Substitutions in a minibinder against L-2-amino-thiazoline-4-carboxylic acid hydrolase

The target is a bacterial L-2-amino-thiazoline-4-carboxylic acid hydrolase, or possibly one domain of it.

Target sequence: MDESKKIKLLSNILRASHFEWRRAALKTNPGQDPMELIGAFWTEVAIDTARFYARNIDPKGDVARQFADLFVGSSQAMDEDCTYTGVDEAGCHTVTHTDCPWYHWHKKEGLLAEDRPGCDRWLEKTAAEVNAALGTCIRFATDETIPDGGAVCRRRFWVEG

The binder is an 81-residue helical miniprotein.

Starting sequence: NRRRDRFYRALSPRDRERLDNQLRFYRMMARTAREDYERARRDGTRPEPPFSFEALLLAAALLLSTGDASLEDIAAILFGR

The site on the target is mostly helical. It includes a hydrophobic stretch near the N-terminus (I7, L10, L14), a patch around F52 bordered by D48, R51, R55 and N56, and the segment from G73 to D79. Acidic residues lie at its edges, among them D2 and E3.

All structures and outcomes here are computational, with binding effects predicted from computed models of the interface rather than measured. Each round starts from the parent, meaning the best design so far.

Round 1. With R18H+M28H, the design is far less likely to bind, by the model. In the parent's second helix, R18 forms salt bridges with target D79 and D81, while M28 rests against target F52 and N56. Histidine is shorter than arginine and more polar than methionine, so either change could matter. The variant has no reliable docked structure to tell them apart, and it is dropped.

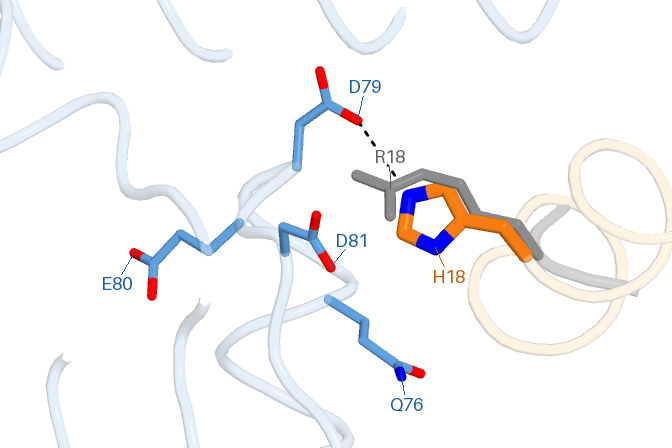
R18H near target Q76, D79 and D81, with the old side chain gray, the new one orange and target residues blue. In every panel, a dashed line is a polar contact in that particular model; the discussion ignores those that don't recur across predictions.

Round 2. F7R+Y26F is predicted to be harmless, though it offers no gain and the parent stays. In the first helix, binder F7 lies against target D2, whereas arginine only grazes D2 and E3. In the second, phenylalanine keeps Y26's contact with target I7 and A77 but lacks the hydroxyl to hydrogen bond with the A77 backbone. That bond seems dispensable in this pairing.

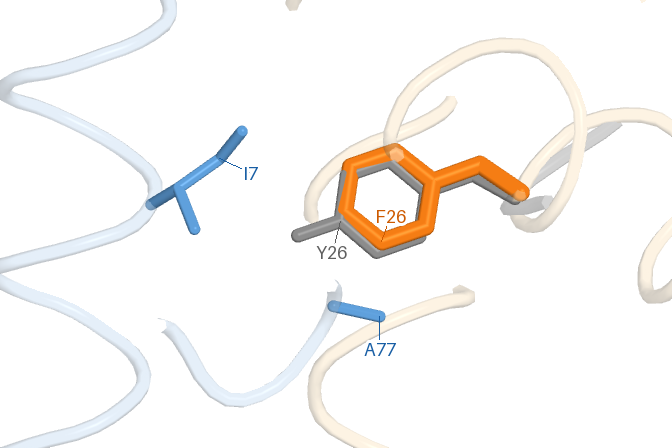
Y26F beside target I7 and A77.

Round 3. P49V+L58H leaves the modelled interaction about the same and is not kept. Binder P49, in the loop after the second helix, makes a backbone hydrogen bond to target R51, which is lost with valine. On the third helix, histidine preserves L58's contact with target L10 and L14 and also reaches I7. Binder D36 settles against target R55, so gains and losses may balance.

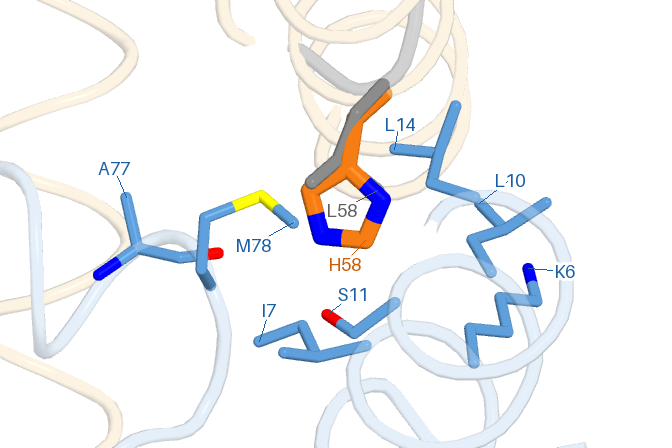
L58H among target residues including I7, L10 and L14.

Round 4. The calculation is indifferent to E35V+A61M, so the parent is unchanged. Position 35, on the binder's second helix, has no lasting target contact as either residue. On the third helix, A61 just brushes target L10, and the longer methionine finds no stable partner. Extra hydrophobic surface presumably earns little unless it meets the target.

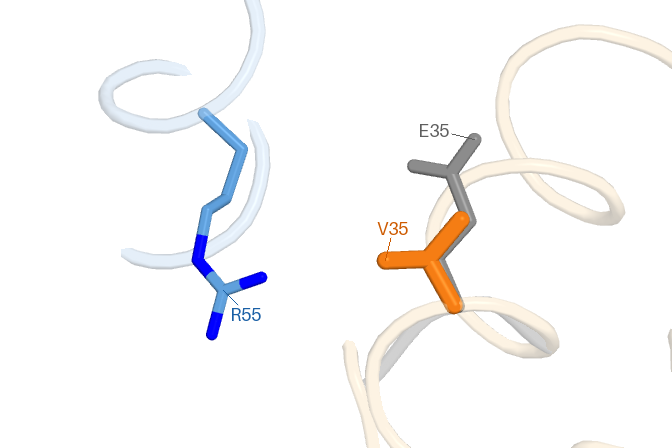
E35V with target R55.

Round 5. F7D+T66R is predicted to be helpful and becomes the parent. Binder position 7 touches target D2 both before and after, as does position 66, on the third helix, with target E3. A long, positive arginine plausibly suits E3, but aspartate beside D2 is an unexpected match. The contacts do not explain the gain or show which substitution supplies it.

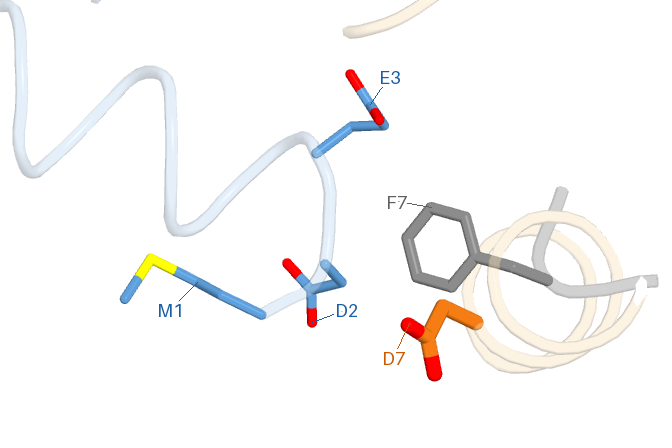
F7D next to target M1, D2 and E3.

Round 6. R3H+F51L makes little difference in the model and is set aside. Binder position 3, in the first helix, stays clear of the target either way. In the loop, binder F51 lies against target T49, F52 and S74, while the smaller leucine reaches only F52. A hydrophobic contact with that ring may be enough here.

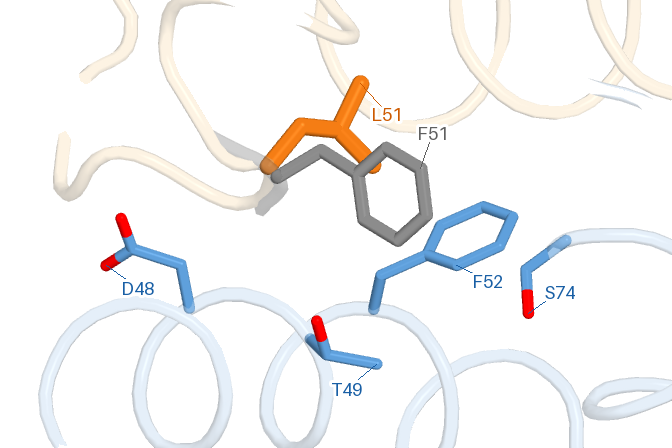
F51L with target D48, T49, F52 and S74.

Round 7. E48R+S52G comes out level in the calculation, and the parent stands. Binder E48, in the loop, has a salt bridge with target R51. Arginine pairs with target D48 instead, at the cost of placing its positive charge near R51. Binder position 52 only skims D48 as serine or glycine, and binder P50 loses a backbone hydrogen bond to target F52. With opposite charges side by side, this patch appears to offer a partner for either sign.

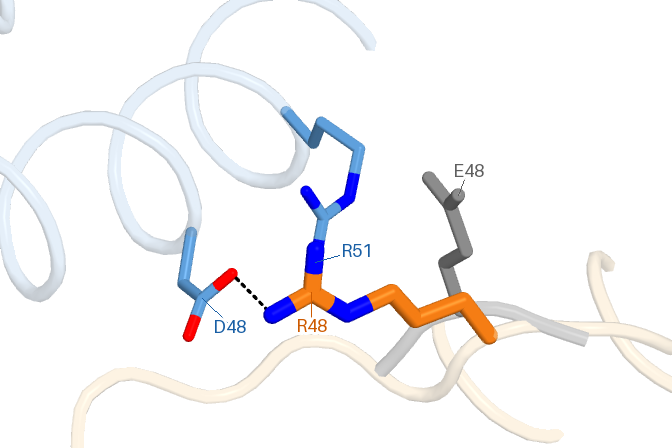
E48R beside target D48 and R51.

Round 8. With R18H+P50V the modelled interaction gets stronger, and both are carried forward. Binder H18 gives up arginine's salt bridges to target D79 and D81, instead leaning on Q76 and hydrogen bonding to D79. V50 loses proline's backbone bond and close contact with target F52, but its loop neighbors gain: P49 meets target D48, and F51 bonds to it backbone to backbone. Binder L58 also reaches target I7.

The loop may be seating better, although neither substitution is isolated. Since H18 is accommodated here, M28H becomes the likelier culprit in round 1.

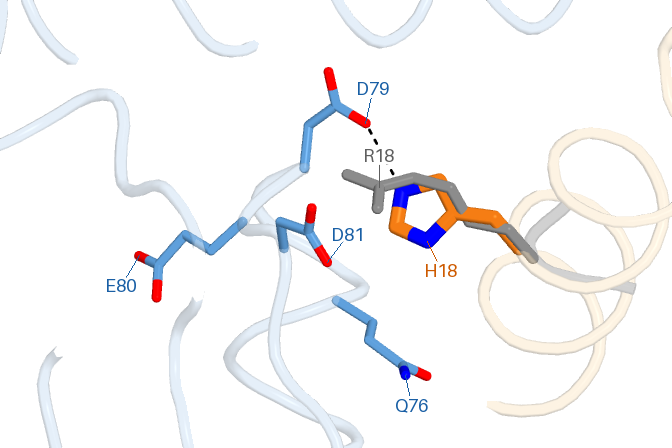
R18H with target Q76, D79, E80 and D81.

Round 9. M29G+E48Y is disfavored by the calculation and discarded. Glycine strips the binder's second helix of a methionine that covers target F52, and may also make that helix less stable. Tyrosine still lies along target R51 but cannot form the salt bridge. The binder loop loses its new contacts with target D48, along with F51's contact with target T49, and binder D7 ends up near the like-charged target D2. Either substitution could contribute.

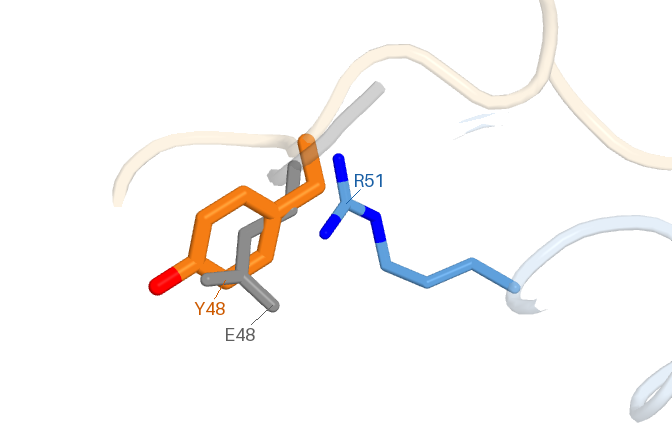
E48Y against target R51.

Round 10. For H18R+Q22M, the modelled interaction gets much weaker, so the parent is retained. Binder R18 recovers its salt bridges with target D79 and D81. On the same helix, methionine fills Q22's place against target I7 and Q76 but lacks the amide that hydrogen bonds to D79 and the Q76 backbone. Binder R4 and L58 also lose touch with target E3 and I7, respectively. Earlier parents tolerate arginine at 18, so the missing glutamine bonds are the more plausible cause.

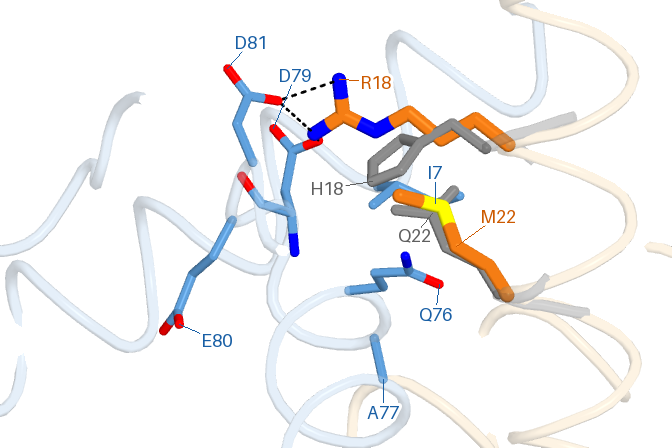
H18R+Q22M with target residues including I7, Q76, D79 and D81.

Round 11. The calculation favors D36E+L62I, which becomes the parent. On the binder's second helix, glutamate keeps the salt bridge to target R55 and, being one carbon longer, also rests against that residue. On the third, I62 holds target I7 but drops leucine's contact with E3, while binder L58 slips off I7. A closer fit to R55 is a reasonable explanation, though the two are tested only together.

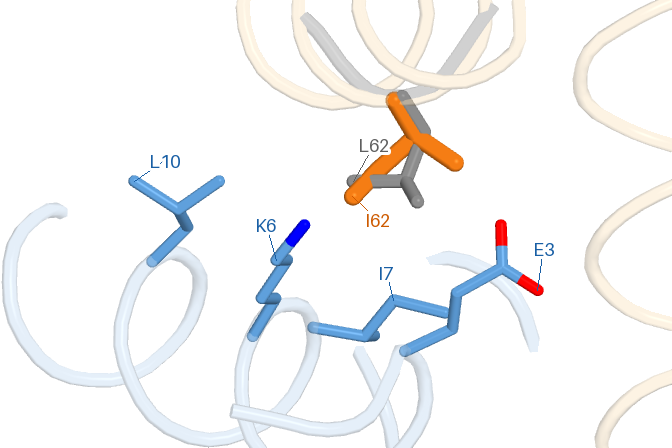
L62I with target E3, K6, I7 and L10.

Round 12. Y26F+L58F is predicted to be harmful and is not adopted. Binder F26 again keeps target I7 and A77 while losing the backbone hydrogen bond. F58 extends leucine's contacts with target L10 and S11 to L14 and M78, and binder I62 picks up target K6 and L10. Y26F is tolerated in round 2, so the bulky ring at 58 may fit poorly despite touching more, or the hydroxyl may matter more in this parent.

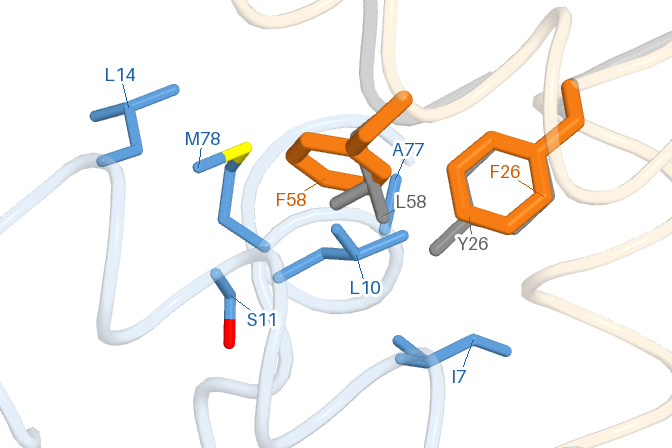
Y26F+L58F with target I7, L10, S11, L14, A77 and M78.

Round 13. Y26R+V50L makes the design much less likely to bind, by the model, and is dropped. Binder R26 reproduces tyrosine's contacts with target I7 and A77, hydrogen bond included, but brings a charge into nonpolar surroundings. L50 presses on target R51 and F52, which valine only brushes. As in round 9, the binder loop loses its hold on target D48 and T49. A displaced loop or a poorly solvated arginine could account for the result.

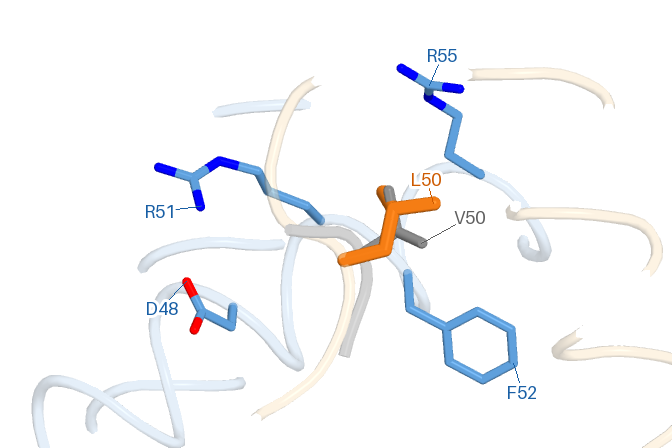
V50L with target D48, R51, F52 and R55.

Round 14. H18R+P49R has no clear predicted effect, and the parent remains. Binder R18 trades histidine's contact with target Q76 for the D79 and D81 salt bridges. R49 preserves proline's contacts with target D48 and R51 and adds a salt bridge to D48, while binder V50 moves against R51. The added charge pairs bring no net benefit, perhaps because they cost desolvation. This result also supports Q22M as the main problem in round 10.

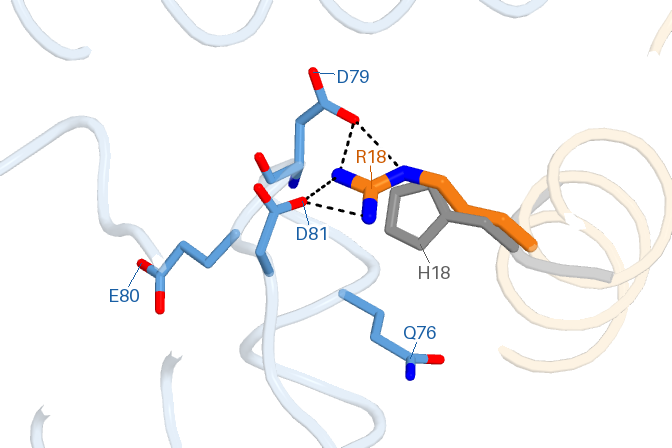
H18R with target Q76, D79, E80 and D81.

Round 15. The model rates A30V+P49R about equal to the parent, so it is not kept. Position 30, on the binder's second helix, has no persistent target contact before or after. Binder R49 again touches target D48 and bonds through its backbone to R51, with V50 resting on R51, but this time no salt bridge forms. That charge pair seems unreliable.

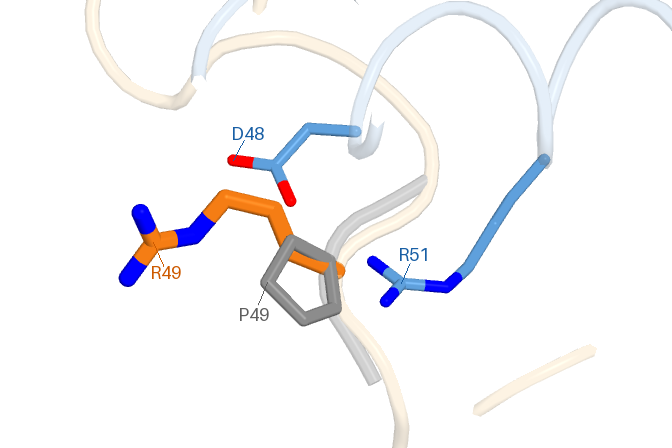
P49R beside target D48 and R51.

The best design overall is the one made in round 11, F7D+R18H+D36E+P50V+L62I+T66R. It is predicted to bind much better than the start, and its interface is modelled with confidence, including a salt bridge from binder R66 to target E3.

Final sequence: NRRRDRDYRALSPRDREHLDNQLRFYRMMARTAREEYERARRDGTRPEPVFSFEALLLAAAILLSRGDASLEDIAAILFGR

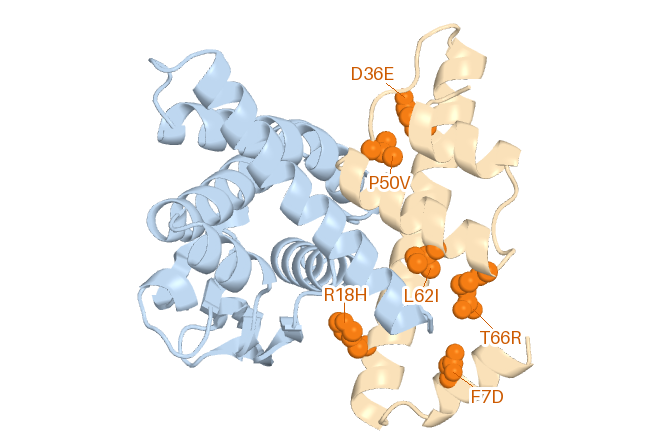
The final complex, with the target pale blue, the binder pale orange and side chains that differ from the start as orange spheres.

Since all substitutions come in pairs, the preferences for single positions are inferences. The predictions favor a second helix that covers target F52 with hydrophobic F25, M28 and M29, and places an aromatic residue at 26 against target I7 and A77. They favor glutamine at binder 22 for hydrogen bonds to target Q76 and D79, while position 18 accepts histidine or arginine. At the charged edges, the favored design sets E36 against target R55 and R66 against target E3.

In the binder loop, the model prefers V50, with backbone bonds from 49 and 51 to target R51 and D48 and a hydrophobic side chain at 51. Along the third helix, medium-sized L58 and I62 suit target L10 and I7, although histidine is tolerated at 58.

The changes to treat with caution are removing the amide at 22, replacing the methionines over target F52 with histidine or glycine, putting a charge at 26, and adding bulk at 50 or 58. Extra contacts or salt bridges do not by themselves ensure stronger predicted binding.